# Side-chain replacements in a minibinder against a Microcystis DUF4440 protein

The site on this DUF4440 domain-containing protein from Microcystis posed a mixed chemical problem. Hydrophobic side chains on its helices and strands lay among acidic groups and arginines, so a binder had to cover nonpolar surface while accommodating charges of both signs. The starting design was a 67-residue minibinder that met the site with two helices. All structures and binding effects described here were model predictions, and experiments might show otherwise.

Target sequence: MEKFLLKLSHADAPPIQNPQSKMGYSLMESSDHAKIRSVFEEVYPTNVRERDLSAYADMYTKDALWMAPGVPDRSGIAEIVEGFAEQIAQNDIDPIFTAEEIKVMGDFGYVIGISRATIRPKDGSPSRSVKFRALWLMKKEQDVWKISRQIWNNKPE

Starting binder sequence: MKKLSKKELESHLDFAVLDFINRSEALREDGGRMSESTRKRLERLIERAKREAIRYYAQIKAIEAAE

Backbone model:
Amino acid sequence: MEKFLLKLSHADAPPIQNPQSKMGYSLMESSDHAKIRSVFEEVYPTNVRERDLSAYADMYTKDALWMAPGVPDRSGIAEIVEGFAEQIAQNDIDPIFTAEEIKVMGDFGYVIGISRATIRPKDGSPSRSVKFRALWLMKKEQDVWKISRQIWNNKPE
Amino acid sequence: MKKLSKKELESHLDFAVLDFINRSEALREDGGRMSESTRKRLERLIERAKREAIRYYAQIKAIEAAE
């Protein structure tokens, strides 16, 4: 009990400062900018954590390219879903995505950011933390922002 | 739910604790650039990880007490 509680106390999150009072709301929140941020920071990591293959597939354009580290590239929705299914068959994955740069150019845009993931291998190996740098090229199709090209790789500390 | 072995519970506990740590650090380091909805989601998931860790820990201790 004591040692377990110490683990949780060492990691206690500080209270969040309310950044909304210091940030100009209108400067950060174009409709397209906010939609891209939501896919990167909320929709994608939720679909990964919940292992939702259908919702995962819906995030991609039909001709998307998926460039995951350490495995062959995959093209098109069927191959991408298969690649994702392989990853979650072998691991529980809990990612945190934070956007660092978002640009919108009409129906095209990109996001660059960081992913922090907790990974539990199902083969009994210890859980680990990994940090990735990600770049997503995105296209707006019928008012929905989808991933067209996606690459990520390990980010050194 | 299927009963987990002590080793499986320890694996899940390890994951929950590490997830709690990683999410707490992300909130501390990156929270100022997150959207409000992202911060609220992160706070919920921090609390979920804490509850999961406590639950797995209690199950492990129950097994140990029966040994």

Each design was made from the incumbent, the best design up to that point, and compared with it. Replacements always refer to the binder.

Design 1. T38R and L42M altered the second helix. T38 had hydrogen-bonded to target E41 and E42, while L42 had only grazed target I96. The pair was predicted to destabilize the complex severely, and the starting design remained the incumbent. No reliable binding pose emerged. Arginine may have been too long for the threonine's place despite the nearby acids, but the methionine could also have contributed.

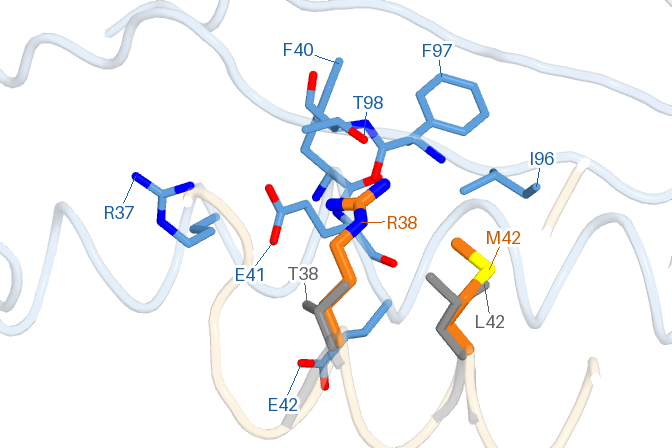
T38R and L42M overlaid on the earlier pose near target E41, E42 and I96, with old side chains gray, new ones orange and target residues blue. The close-ups each come from a single predicted structure, whose polar contacts are dashed; some don't hold up in repeat predictions, and the text doesn't count them.

Design 2. S37A removed a hydroxyl that had bonded to target E42. Y57L replaced a ring that had rested on target M1 and F4 and hydrogen-bonded to the M1 backbone. Predicted affinity was essentially unchanged, and neither replacement was kept. A37 barely reached target E42, L57 made no steady contact, and two hydrogen bonds elsewhere disappeared. The original contacts therefore appeared dispensable.

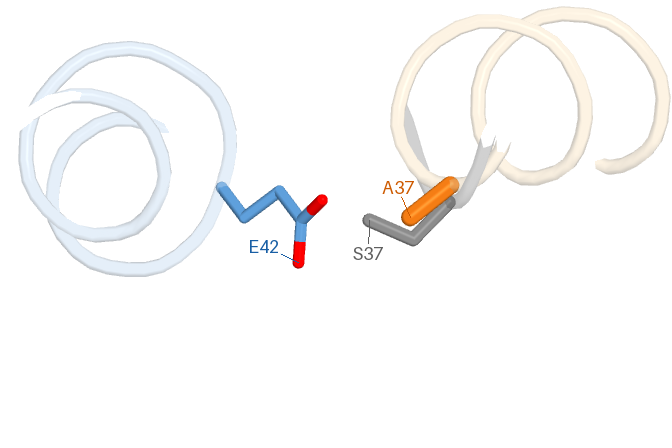
S37A beside target E42.

Design 3. T38S trimmed a methyl group from the residue bonded to target E41 and E42, and I54L reshaped a side chain that had lightly touched target F4 and L8. This design outperformed the incumbent in silico and took its place. S38 retained all of the threonine's contacts, and L54 packed against target S9. Binder F15, V17 and K50 also gained contacts. Removing two beta-branched residues may have helped the helix settle, although the replacements were not separated.

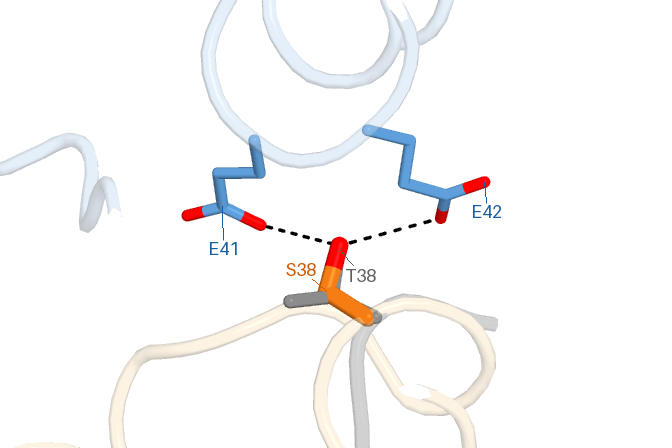
T38S with target E41 and E42.

Design 4. V17T added a hydroxyl to a first-helix position lying against target F4, while E43A removed a second-helix charge with no steady target partner. Together they were expected to enhance affinity, and both were carried forward. T17 stayed on target F4, and A43 brushed target I16. Binder A26 and L27 gained packing on target R116 and P14, respectively. Alanine's preference for helices may have contributed, but neither replacement could be credited alone.

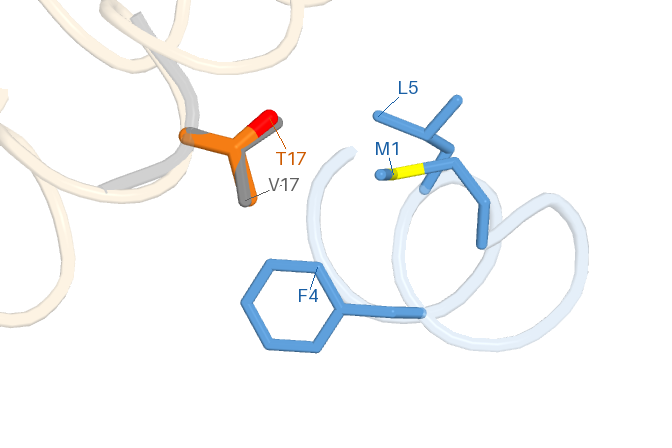
V17T near target M1, F4 and L5.

Design 5. R44P replaced a second-helix arginine that had made no steady contact with the target. The predicted effect was strongly negative, so design 4 stood. Proline made no steady contact either, but binder F15, A26 and R33 each lost one, while L45 gained one. Proline lacks the backbone NH needed for helical hydrogen bonding, and it probably distorted the helix.

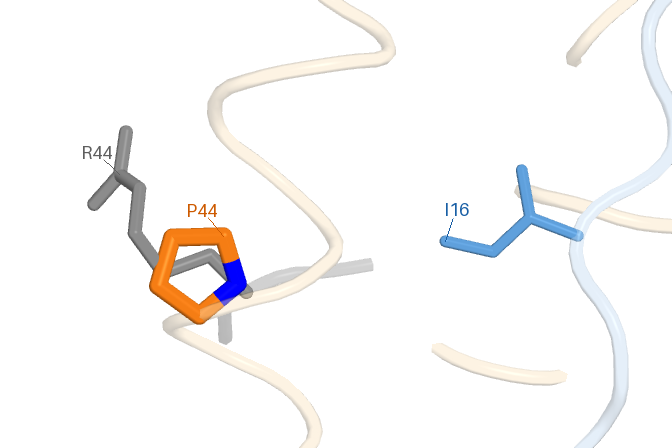
R44P near target I16.

Design 6. S11Y put an aromatic ring on the first helix, where serine had hydrogen-bonded to target R120. The design underperformed badly in silico and was discarded. Its position on the target could not be assigned with confidence. Although tyrosine also carries a hydroxyl, it holds that group much farther from the backbone, which probably suited this short-range contact poorly.

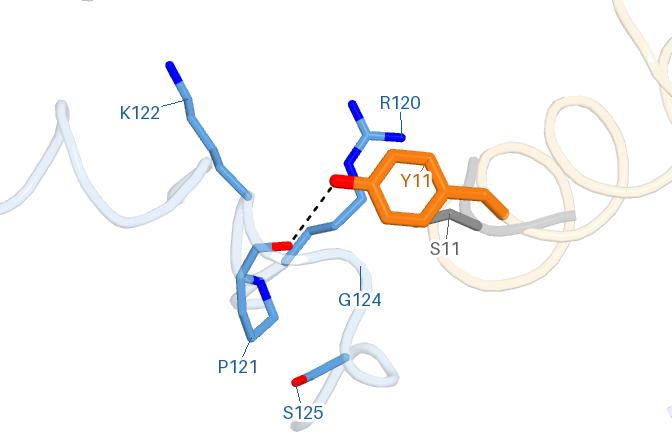
S11Y beside target R120, P121 and K122.

Design 7. D30S and S38Y were introduced together. D30 had packed on target T98 and formed a salt bridge with target R116, and S38 had bonded to target E41 and E42. The combination was expected to reduce affinity sharply and was not retained. S30 still touched T98 but lost the salt bridge. Y38 packed on E41 and reached the backbone of target F97, giving up the bonds to both glutamates. Either polar loss could have mattered, as could weakened packing by binder F15 and L18.

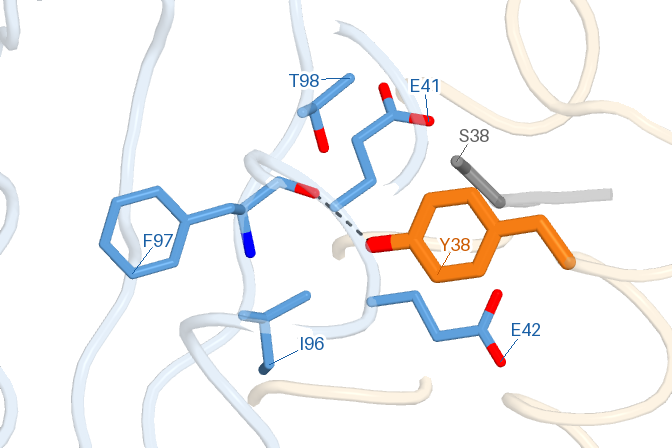
S38Y among target E41, E42, I96 and F97.

Design 8. L13G removed a first-helix side chain that had lain against target M1 and L5. A large destabilization of the complex was predicted, leaving the incumbent in place. Glycine made no steady contact, and the binder adopted a different pose. The replacement probably cost both a hydrophobic anchor and some helical rigidity.

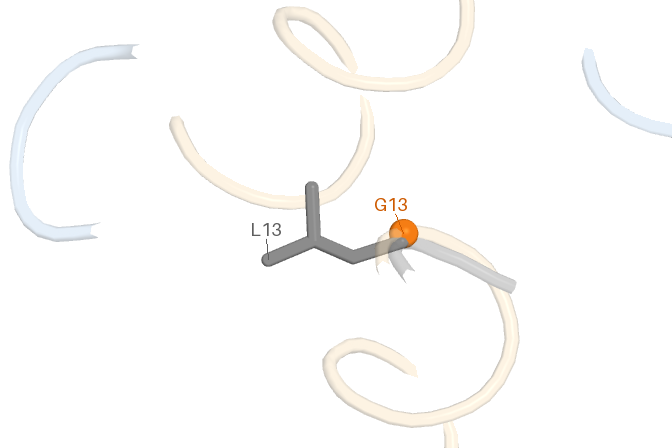
L13G, with the old binder overlaid on the new pose and no target residue close enough to draw.

Design 9. E36I and K50I exchanged two charged second-helix residues for isoleucine. E36 had barely reached target P19, and K50 had made only light contact with target L8 and S9. In silico, the design underperformed by a wide margin and was dropped. It had no dependable pose. The sparse original contacts did not explain so large an effect.

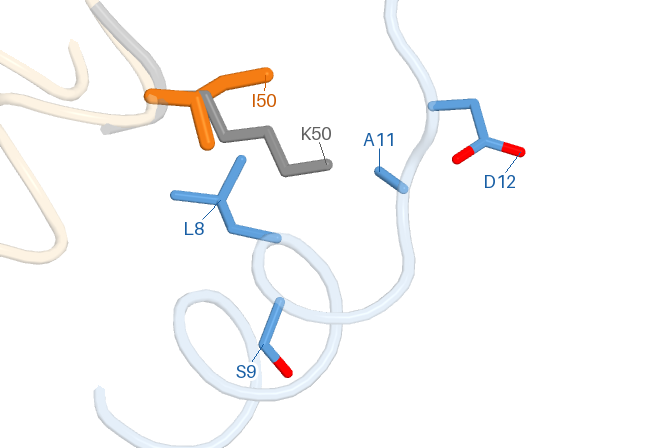
K50I overlaid on the earlier pose near target L8, S9, A11 and D12.

Design 10. E25Q neutralized a salt-bridge partner of target R116, and A26F enlarged the neighboring residue, which had packed on target I96 and R116. Affinity was expected to fall steeply, and the incumbent was kept. The binder could not be placed reliably. A phenyl ring may have crowded the strand surface where a methyl group had fitted, although the lost charge was not tested separately.

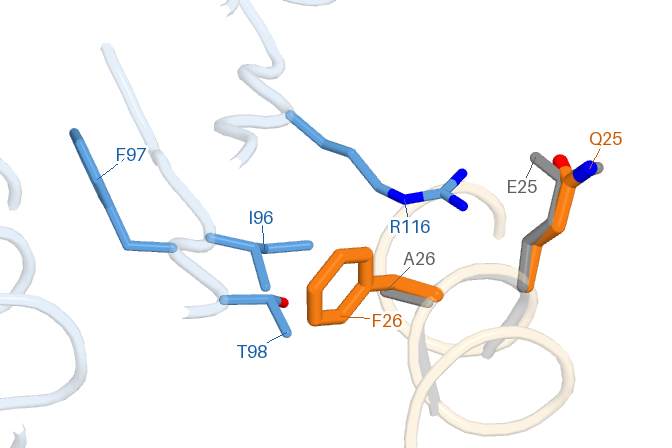
E25Q and A26F overlaid on the earlier pose beside target I96, T98 and R116.

Design 11. S38V removed the hydroxyl bonded to target E41 and E42, while L54K placed a charge where leucine had lightly touched target L5 and S9. The predicted effect was large and negative, and both were rejected. The pose shifted, with V38 retaining only packing on E41 and K54 lying on target L8. Binder F15 lost contact with target D92 and D94. Valine's inability to bond to the glutamates was one plausible cause, and lysine's charge beside a hydrophobic patch was another.

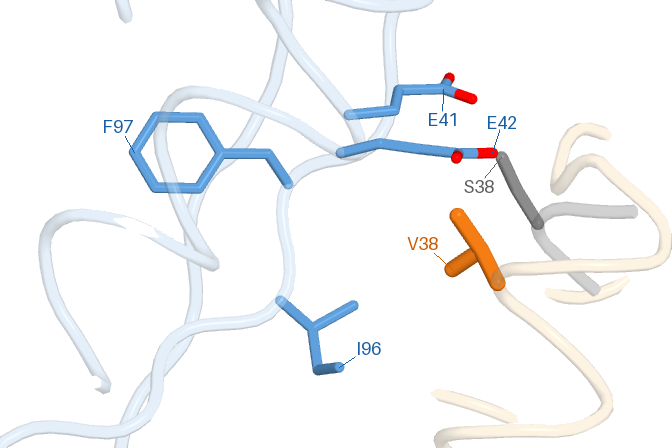
S38V with target E41, E42, I96 and F97.

Design 12. N22H replaced a first-helix amide that had hydrogen-bonded to target T118 and S129. E47L changed a second-helix residue with no steady target contact. The two were predicted to destabilize the complex greatly, so design 4 remained the incumbent. No credible pose was obtained. A histidine ring may have been unable to reproduce the asparagine's bonding geometry, though an effect of L47 could not be excluded.

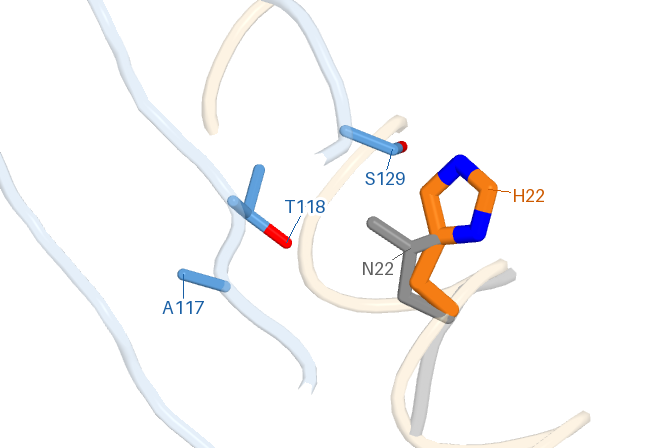
N22H overlaid on the earlier pose near target A117, T118 and S129.

Design 13. E29D shortened a first-helix side chain that had formed a salt bridge with target R116. The design performed about as well as the incumbent in silico and was not adopted. D29 preserved the bridge, while binder E25 lost its own to the same arginine and several packing contacts rearranged. Either acid length seemed acceptable here.

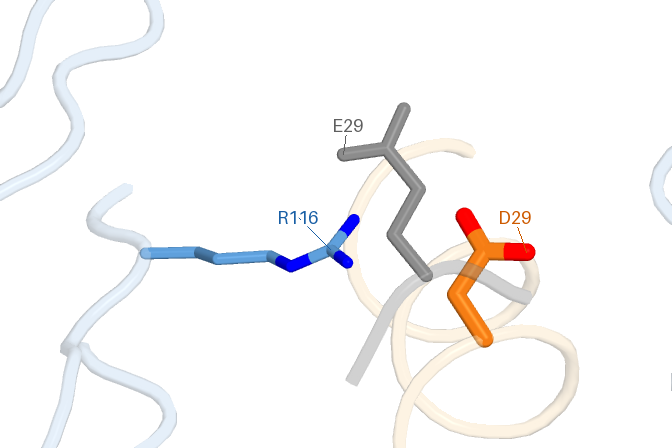
E29D beside target R116.

Design 14. M34Y changed a residue in the loop between the helices, where methionine had packed on target T98. It was expected to reduce affinity, and methionine was retained. Tyrosine kept that packing and added a hydrogen bond to T98 and contact with target E41. However, binder S35 lost its backbone hydrogen bond to E41, and binder L42 left target I96. The rigid ring apparently made its contacts at its neighbors' expense.

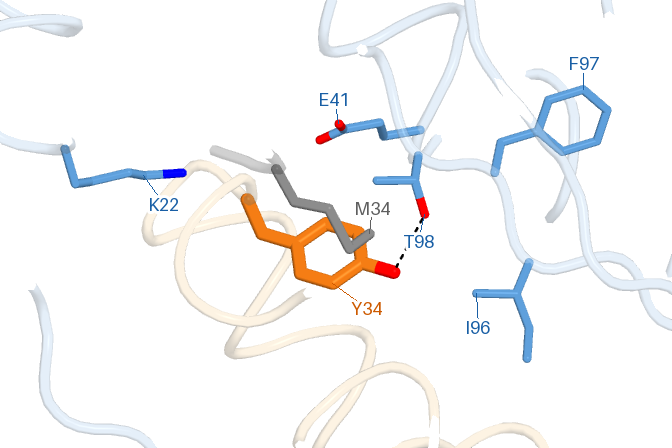
M34Y near target E41, I96 and T98.

Design 15. E29A removed an acid paired with target R116, and L42E introduced one where leucine had packed on target I96. The predicted effect was severely negative, and the incumbent stayed. No pose could be assigned confidently. A carboxylate against isoleucine would be poorly solvated, making L42E a plausible cause, but its effect was not isolated from the lost salt bridge.

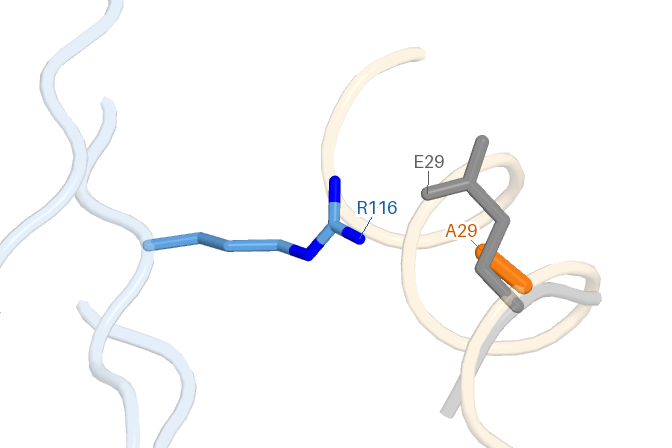
E29A overlaid on the earlier pose beside target R116.

Design 16. D19S replaced a first-helix aspartate that had packed on target D94 and T118, close to the negative charge of D94. The replacement was predicted to stabilize the complex, and this design became the incumbent. S19 hydrogen-bonded to D94, probably turning a repulsion into an attraction. Binder R41 traded a hydrogen bond with target T46 for a salt bridge with target E42. The gain came despite loss of the bridge between binder E29 and target R116.

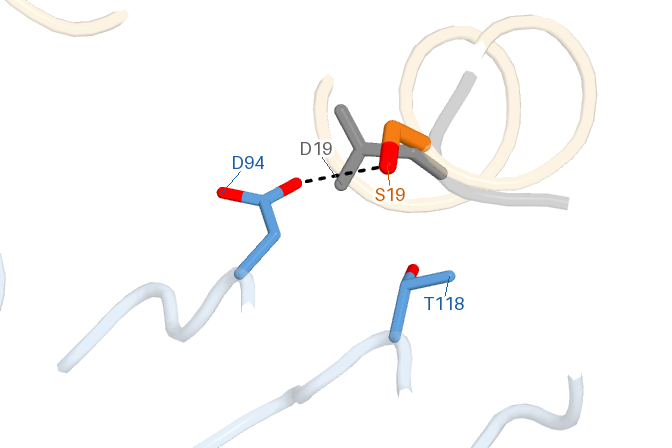
D19S with target D94 and T118.

Design 16 was the best overall. It carried V17T, D19S, T38S, E43A and I54L, had a confidently modelled interface, and far outperformed the starting design in silico.

Final binder sequence: MKKLSKKELESHLDFATLSFINRSEALREDGGRMSESSRKRLARLIERAKREALRYYAQIKAIEAAE

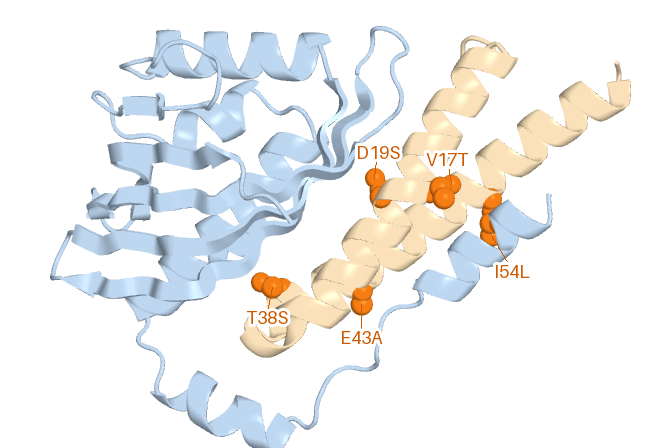
The final complex, with the target pale blue, the binder pale orange and side chains differing from the start as orange spheres.

The predictions favored small hydroxyl-bearing side chains opposite the target's acids. The clearest case was binder S19 facing target D94. At binder position 38, serine and threonine both bonded to target E41 and E42, whereas designs with arginine, tyrosine or valine fared much worse, always alongside a second replacement. Serine was also preferred to tyrosine at position 11, opposite target R120.

Nonpolar binder residues supplied much of the remaining modelled interface. L13, F20 and L54 covered the target helix bearing F4 and L8, F15 and L18 lay on the strands around target T118, and A26 and L42 met target I96. Flexible M34 suited target T98 better than tyrosine did. Target R116 was met by binder N22 and the acids E25 and D30, while the bridge from position 29 appeared dispensable.

The predictions disfavored an acid beside target D94, proline or glycine at the helical positions tested, and aromatic rings in place of small interface residues. With less certainty, they also argued against charges on the hydrophobic patches.